The binder, an 85-residue minibinder, covered a patch of strands and loops on a DUF2147 domain-containing protein from Cytophagales. A largely hydrophobic loop ran through this patch, with charged and polar side chains around it. Every verdict on binding here came from a computed assessment of a modelled complex, so neither structures nor outcomes were measured.

Target sequence: MKRILSVAFLLMFFGAKAQDITKGTWYNEEKTSRVQFYENAGKFYGKVVWLKDPLENGKPRTDTKNPEAKLRSTPLMGLIFMKNFKKVSDKKWEDGTIYDPKNGKTYSCIITQVSPTHLDVRGYIGISLIGRTSKFTKAD

Starting binder: EFKYLDGDLDDFLDLLENSKKLRKILKKALDIIDKENFDDFFSEEEKKFVKELKKPFKDFEKTGKVDKKAWKKLKKKYPKQFNLQ

Here is the predicted structure of the unmutated complex.
């Protein structure tokens, strides 16, 4: 009984230390937003949970550059802008997309956890050679 | 299968010479960048990289052969684009 409980406690402790980007929130590189990652149906997603400047002219900022006119009134707060990432290792998520509301464009995306507090988020066009890496930092 | 580079430029260049799919993907990416505005996405470093990539890629398209010296110079100048370890 005590040995089973001790093993379970150790497994829970090690499981909590296995890198889990869904714990806490992450600043984007410019520190203008924070992202919360979550898992749904075996894929990973990222949503806006904080904005440095949440209002524009006294009203919530909306997704005004979205290519679909019907979506342009969607609030940026809570926007699911990172989608469908497949976890391929303890430190790497691939095959996802990142949507940039500043220009309405969507890029292929790879996330690499380079330390407990830093993510390399590479958006790219076609192949990763043609892209840009942003550094996200753990907010807590 | 072309999501990222592993940092071995020689393997990438061999694949580029021998894969029609990779050539089409890279050509399409460069065409998209020429036709659309990416000033909000690319920094000045990425913009310079894309401009300087065009000549060795166009030379490869014309000849079917990669100028390895030209691509090695690109990697030294723009290591982040080639997946630094």
């Amino acid at each position: 009984m005590k040995r089973i409980l001790s093993v379970a406690f150790l497994l829970m402790f090690f499981g909590a230390k296995a890198q889990d980007i869904t714990k806490g929130t992450w600043y984007n590189e410019e520190k203008t937003s924070r992202v919360q990652f979550y898992e749904n149906a075996g894929k990973f997603y990222g949503k806006v949970v904080w904005l440095k400047d949440p209002l524009e002219n006294g009203k919530p900022r909306t997704d005004t550059k979205n290519p679909e006119a019907k979506l342009r009134s969607t609030p940026l707060m809570g926007l699911i802008f990172m989608k469908n990432f497949k976890k391929v290792s303890d430190k790497k998520w691939e095959d996802g997309t990142i949507y940039d509301p500043k220009n309405g464009k969507t890029y292929s995306c790879i996330i690499t956890q380079v330390s407990p507090t830093h993510l390399d988020v590479r958006g790219y066009i076609g192949i990763s050679l043609i892209g840009r890496t942003s550094k996200f930092t753990k907010a807590d | 299968e072309f999501k990222y580079l592993d940092g071995d430029l020689d393997d990438f260049l061999d694949l580029l010479e021998n894969s029609k799919k990779l050539r089409k993907i890279l050509k399409k990416a460069l065409d998209i960048i020429d036709k659309e505005n990416f000033d909000d996405f690319f920094s000045e470093e990425e913009k310079k990289f894309v401009k300087e990539l065009k000549k060795p890629f166009k030379d490869f398209e014309k000849t079917g052969k990669v100028d390895k010296k030209a691509w090695k110079k690109l990697k030294k100048k723009y290591p982040k684009q080639f997946n630094l370890q």

The target's loop presented Ile125, Ile127, Leu129 and Ile130, mostly to the binder's helices. The binder's N-terminus lay along the target's Glu94, Asp95 and Ser128, while the binder loop carrying Phe38, Phe41 and Phe42 covered the target's Tyr107, Ile125 and Arg132. Each step mutated the best design so far, called the reference, and was compared with it.

## Step 1: S43R

The S43R variant looked like a better binder than the reference in the prediction. Ser43, in a binder loop, had only grazed the target's Arg132. The longer arginine formed a salt bridge with the target's Glu29, hydrogen-bonded to the Thr133 backbone and packed against Arg132. These gains apparently outweighed both the nearby like charge and a few contacts lost elsewhere. This design became the reference.

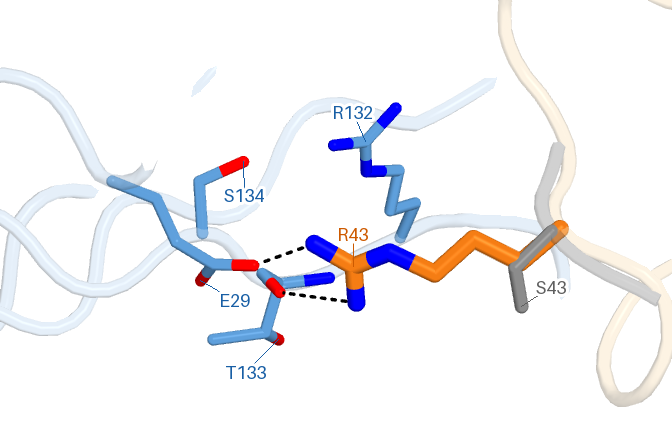
S43R beside the target's Glu29, Arg132, Thr133 and Ser134, with the old side chain gray, the new one orange and target residues blue. Dashes in these pictures mark polar contacts in a single prediction; some don't hold up in repeat predictions, and the text doesn't count them.

## Step 2: I25T and K75W

Together, I25T and K75W had a neutral influence on predicted binding. In the binder's second helix, Ile25 had rested on the target's Gly126 and Ile127, and the smaller threonine kept only Gly126. Position 75, in the fourth helix, made no lasting target contact as lysine or tryptophan. The reference stayed.

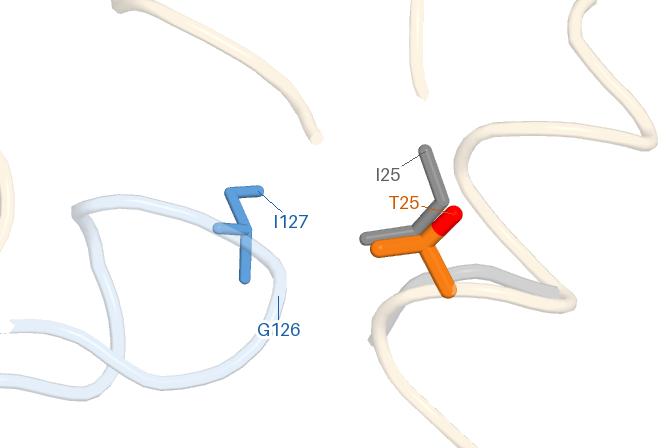
I25T with the target's Gly126 and Ile127.

## Step 3: E36P and F41H

The modelled interaction suffered badly with E36P and F41H, and both were discarded. Phe41, in the binder's loop, had packed against the target's Tyr107, Gly123 and Arg132. Histidine kept the backbone hydrogen bond to Arg132 but packed against Lys102 instead. Pro36 lost the glutamate's faint contact with the target's Lys105, and the binder's Phe38 left Tyr107. A more polar ring or a stiffened backbone could have unsettled this loop, and the pair could not be separated.

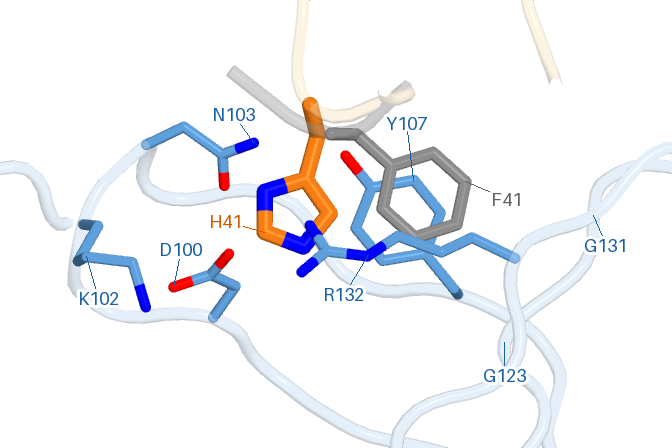
F41H among target residues including Lys102, Tyr107, Gly123 and Arg132.

## Step 4: F38Y

With F38Y in place, predicted binding was about the same as for the reference. Both rings at this binder loop position packed against the target's Lys105, Tyr107 and Ile125. The added hydroxyl seemed to be accommodated without contributing anything, and Phe38 stayed.

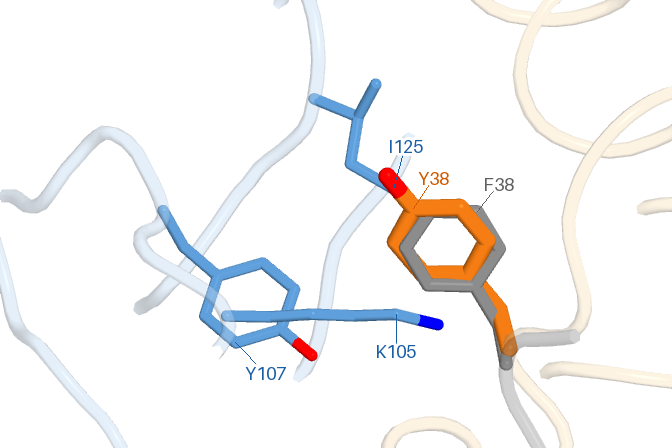
F38Y with the target's Lys105, Tyr107 and Ile125.

## Step 5: R43D and Y78F

Carrying R43D and Y78F, the binder was impaired in predicted binding. Asp43 formed a salt bridge with the target's Arg132, as did the binder's Glu46, but the arginine's links to Glu29 and Thr133 disappeared. Binder loop position 78 had no stable target contact with either ring. That made position 43 the likelier cause, despite the attractive new charge pairing. Neither mutation was kept.

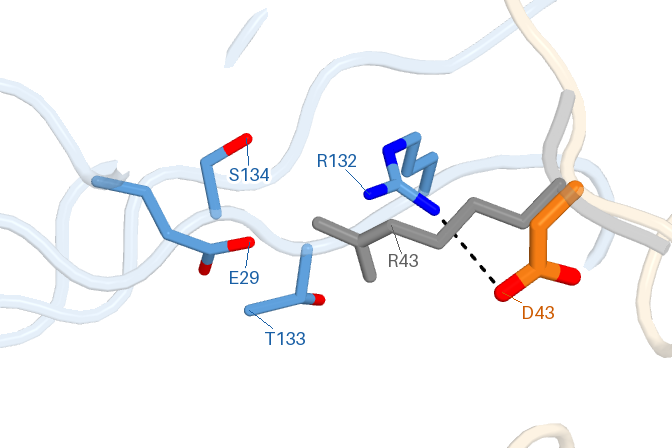
R43D with the target's Glu29, Arg132, Thr133 and Ser134.

## Step 6: L53E

When L53E was put into the binder, predicted affinity fell sharply. Leucine and glutamate at this third-helix position both only brushed the target's Leu129 and Ile130, so direct contacts explained little, although the binder's Arg43 lost its hydrogen bond to Thr133. Plausibly, a carboxylate was costly to shield from water beside those hydrophobic residues, or it disturbed the binder's own packing. Leu53 stayed.

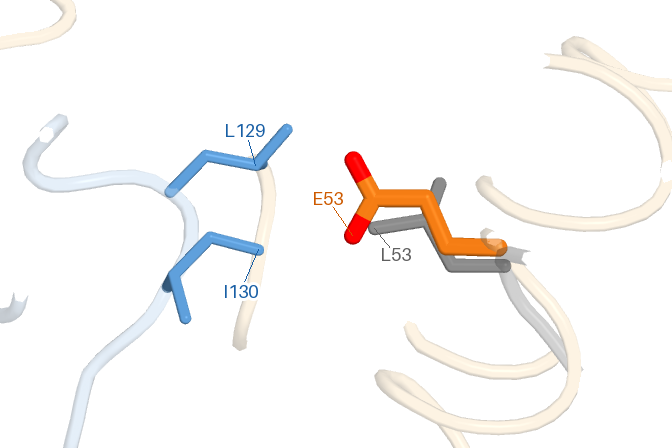
L53E with the target's Leu129 and Ile130.

## Step 7: Y4L and I32K

The variant with Y4L and I32K looked neither better nor worse than the reference in the model. Near the binder's N-terminus, Leu4 gave up the tyrosine's packing on the target's Glu94 and made a backbone hydrogen bond to Ser128. In the second helix, Lys32 made only glancing contact with the target's Ile125, where isoleucine had packed. Neither was adopted.

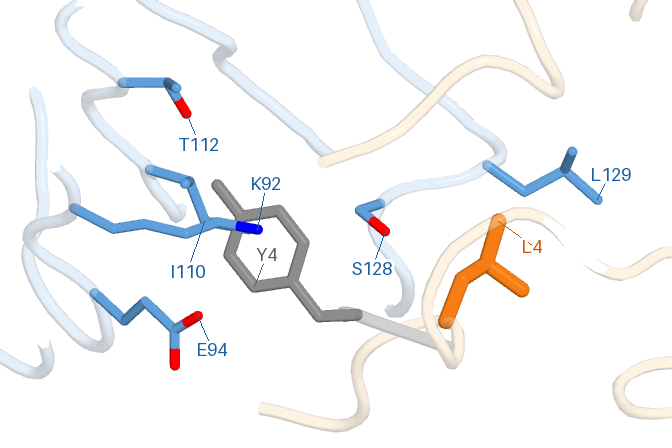
Y4L among target residues including Glu94, Ile110, Ser128 and Leu129.

## Step 8: I32K

Alone, I32K neither favored nor disfavored predicted binding. Packing on the target's Ile125 again dwindled, while the binder's Tyr4 gained a backbone hydrogen bond to Ser128 and Phe41 picked up Gly131. Position 32 probably lay at the rim of the hydrophobic contact, where a flexible lysine could keep its charge in water. The reference was unchanged.

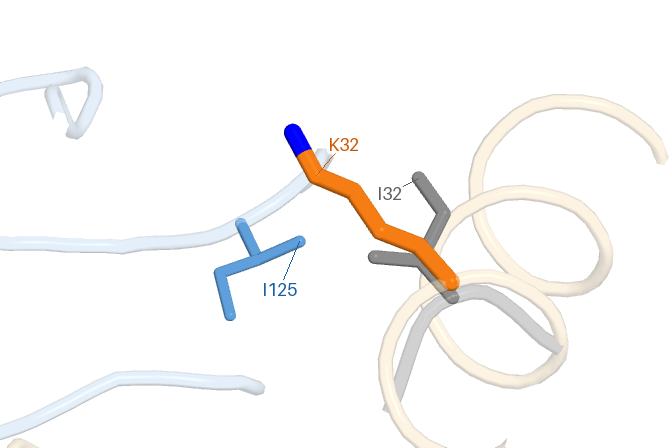
I32K with the target's Ile125.

## Step 9: E1D

The computed interaction was unaffected by E1D. The binder's first residue had no persistent target contact as glutamate, and as aspartate it came near the target's Asp95. Like charges repel, but a mobile, solvated chain end may have softened the cost. Glu1 was retained.

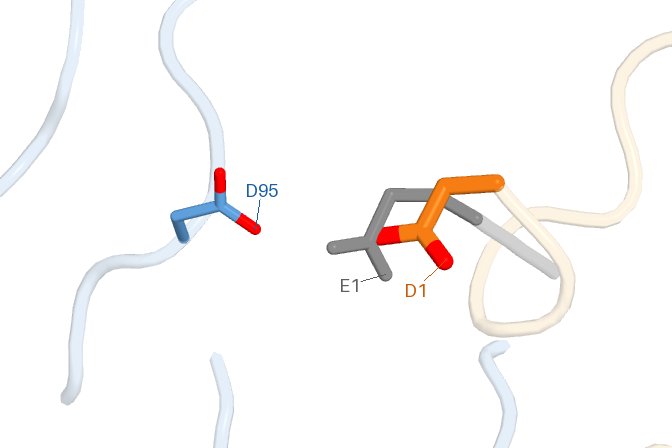
E1D with the target's Asp95.

## Step 10: R43N

With R43N in place, binding was predicted to be weaker than for the reference. The short, neutral asparagine merely skimmed the target's Arg132 and lost the interactions with Glu29 and Thr133. Removing the like charge beside Arg132 did not make up for this, even with the binder's Glu46 now forming a salt bridge there. Arg43 stayed.

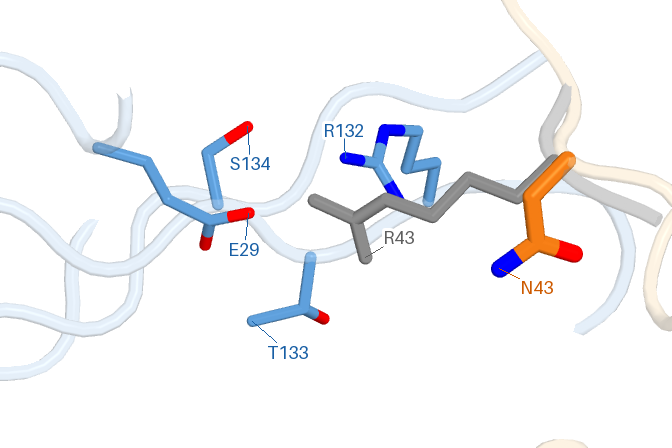
R43N with the target's Glu29, Arg132, Thr133 and Ser134.

## Step 11: R43D

Carrying R43D alone, the binder was also impaired in modelled binding, so this mutation was enough for a loss like that of step 5. This time Asp43 hardly met the target's Arg132, and the binder's Asn37 and Asp40 lost their hydrogen bonds to Lys105 and Asn103. Serine, asparagine and aspartate had all fallen behind arginine, suggesting that reach and positive charge toward the target's Glu29 mattered. The reference stood.

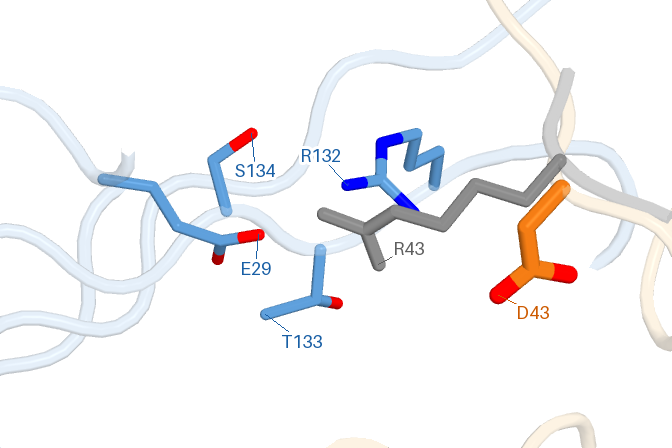
The single mutation R43D with the target's Glu29, Arg132, Thr133 and Ser134.

## Step 12: K3L and L84M

When K3L and L84M went into the binder, predicted affinity held. Lys3 had formed a salt bridge with the target's Asp95 and packed against Glu94, Asp95 and Tyr124. Leucine instead packed on Ile127 and made a backbone hydrogen bond to Ser128, perhaps an even trade. Near the binder's C-terminus, Met84 lost the leucine's slight contact with Ser128 and Leu129. Neither mutation was carried forward.

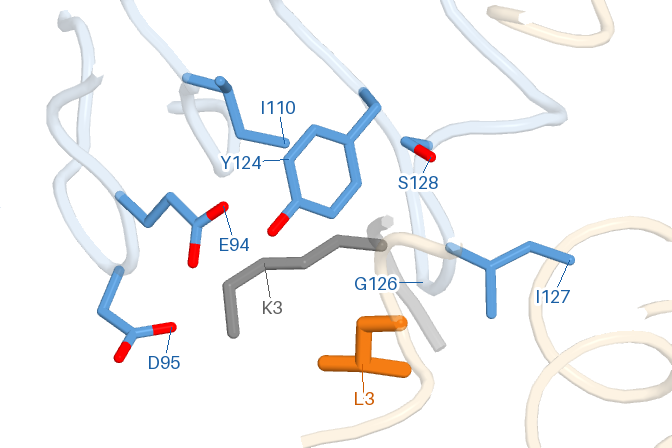
K3L among target residues including Glu94, Asp95, Tyr124, Ile127 and Ser128.

## Step 13: Y4L

By itself, Y4L gave what looked like neither a better nor a worse binder in the prediction. Leucine again abandoned the target's Glu94, and now lay only loosely against Ser128 and Leu129. The hydrogen bond seen in step 7 was absent, so neither it nor the tyrosine's packing seemed decisive. Tyr4 remained.

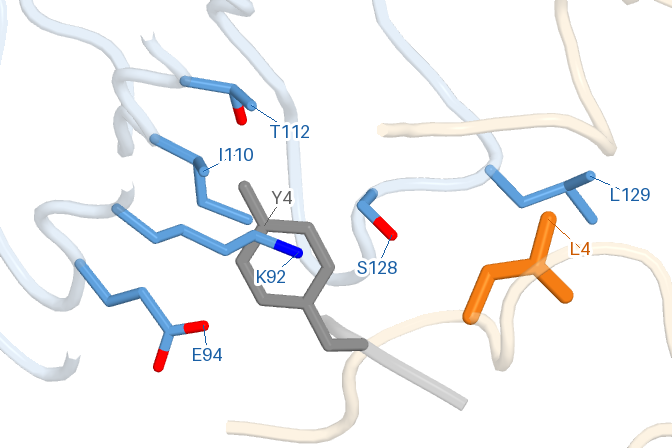
The single mutation Y4L among target residues including Glu94, Ser128 and Leu129.

## Step 14: V50I and L84G

Together, V50I and L84G favored predicted binding. Position 50, in the binder's third helix, only grazed the target's Ile130 before and after. Leu84 had brushed the target's Ser128 and Leu129, whereas Gly84 made a backbone hydrogen bond to Thr133. The binder's Phe42 gained packing on Ile130, and its Gln81 swapped a hydrogen bond to Arg122 for one to the Leu129 backbone.

Glycine's flexibility may have let the tail settle differently, and the larger isoleucine may have adjusted nearby packing. Neither was tested alone, so the credit belonged to the pair. This design became the reference.

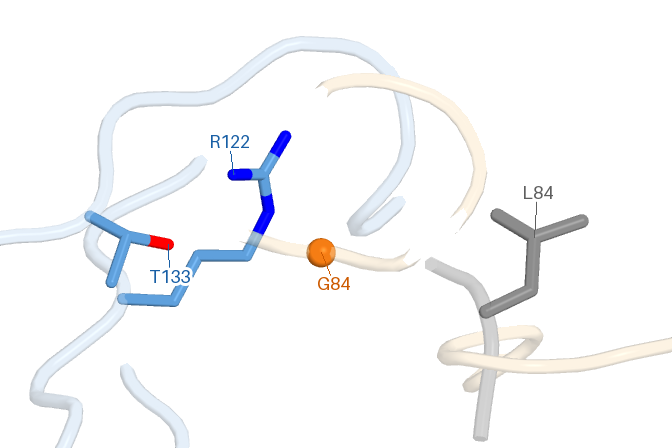
L84G with the target's Arg122 and Thr133, the old binder laid onto the new pose.

## Step 15: F2I

The modelled interaction was indifferent to F2I. Both side chains at this N-terminal binder position made only marginal contact with the target's Ile127 and Ser128, so there was apparently little aromatic packing to lose. Phe2 was kept.

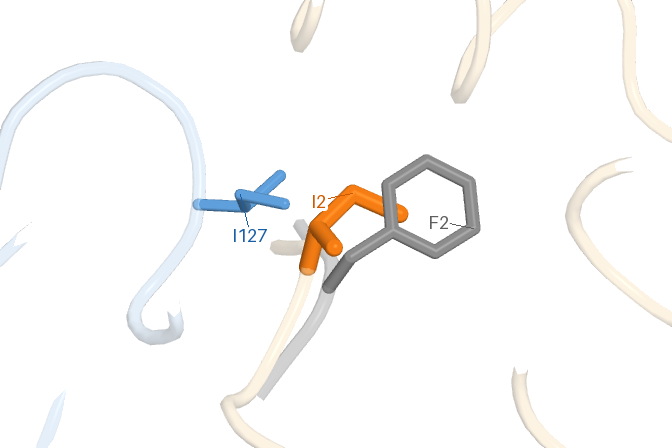
F2I with the target's Ile127.

## Step 16: L26A and F82Y

With L26A and F82Y in place, predicted binding was far weaker than for the reference. Leu26, in the binder's second helix, had packed on the target's Ile130, which alanine no longer reached. Phe82, in the fifth helix, had packed on Leu129, which tyrosine scarcely touched. The binder's N-terminus also lost contacts. A gap left by alanine, a hydroxyl in hydrophobic surroundings, or both could have been responsible. Both mutations were discarded.

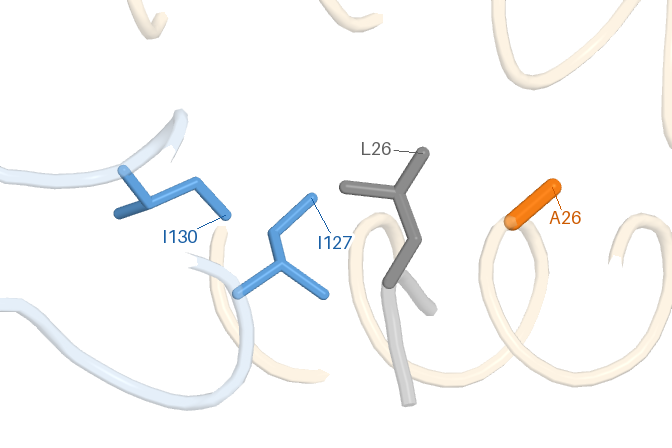
L26A with the target's Ile127 and Ile130.

## Step 17: I25T

Carrying I25T alone, the binder was unchanged in predicted binding. In this reference Ile25 packed only on the target's Gly126, and threonine reached both Gly126 and Ile127. Contact with Ile127 had shifted the opposite way in step 2 with the same outcome, suggesting that it counted for little from this position. Ile25 stayed.

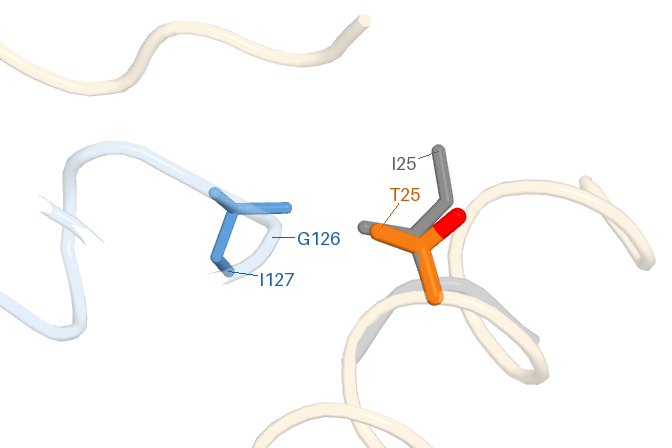
The single mutation I25T with the target's Gly126 and Ile127.

## Step 18: L22T and I25D

When L22T and I25D were introduced into the binder's second helix, expected affinity held. Position 22 touched the target's Ile127 only lightly as either residue, and Asp25 packed on Ile127 in place of Gly126, while N-terminal contacts reshuffled. Tolerance of even a charge suggested that this stretch remained partly exposed to water. The reference was retained.

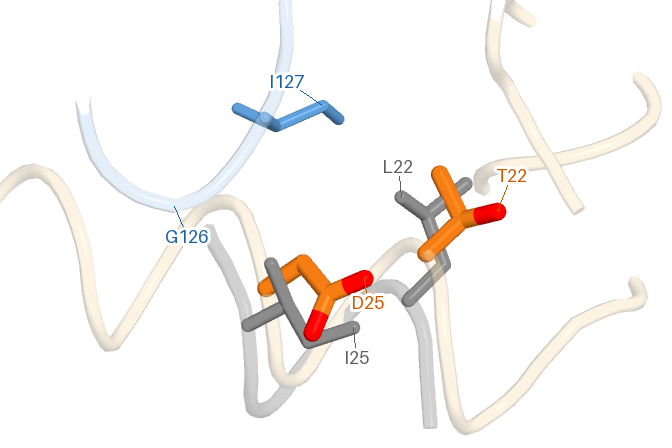
L22T and I25D with the target's Gly126 and Ile127.

## What the predictions favored

The best design came from step 14 and carried S43R, V50I and L84G. It was predicted to bind better than the start, with a confidently modelled interface.

Final binder: EFKYLDGDLDDFLDLLENSKKLRKILKKALDIIDKENFDDFFREEEKKFIKELKKPFKDFEKTGKVDKKAWKKLKKKYPKQFNGQ

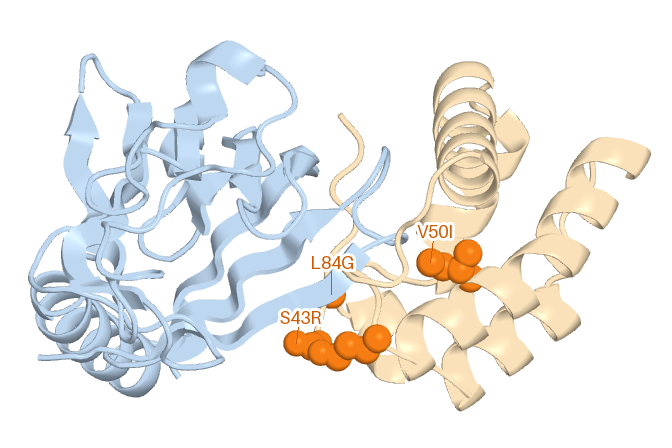
The whole final complex, with the target pale blue, the binder pale orange and side chains that differ from the start as orange spheres.

The predictions favored hydrophobic cover for the target's loop, with the binder's Leu26 on Ile130, Phe49 and Phe82 on Leu129, and Phe42 on Ile125 and Ile130, though none of these was tested alone. Against the target's Tyr107 they retained aromatic rings, with phenylalanine at binder position 41 and either phenylalanine or tyrosine at 38. At the polar edge they preferred arginine at binder position 43, reaching the target's Glu29 and Thr133, and they rewarded Ile50 and Gly84 as a pair.

Binder positions 1 to 4, 22, 25 and 32 tolerated the substitutions tried, without predicted gain. The changes to avoid were short side chains at 43 and, much more strongly, glutamate at 53, E36P with F41H, and L26A with F82Y. Overall, the models favored nonpolar side chains around the target's Leu129 and Ile130, aromatic packing on Tyr107, and a long, positive side chain directed toward Glu29.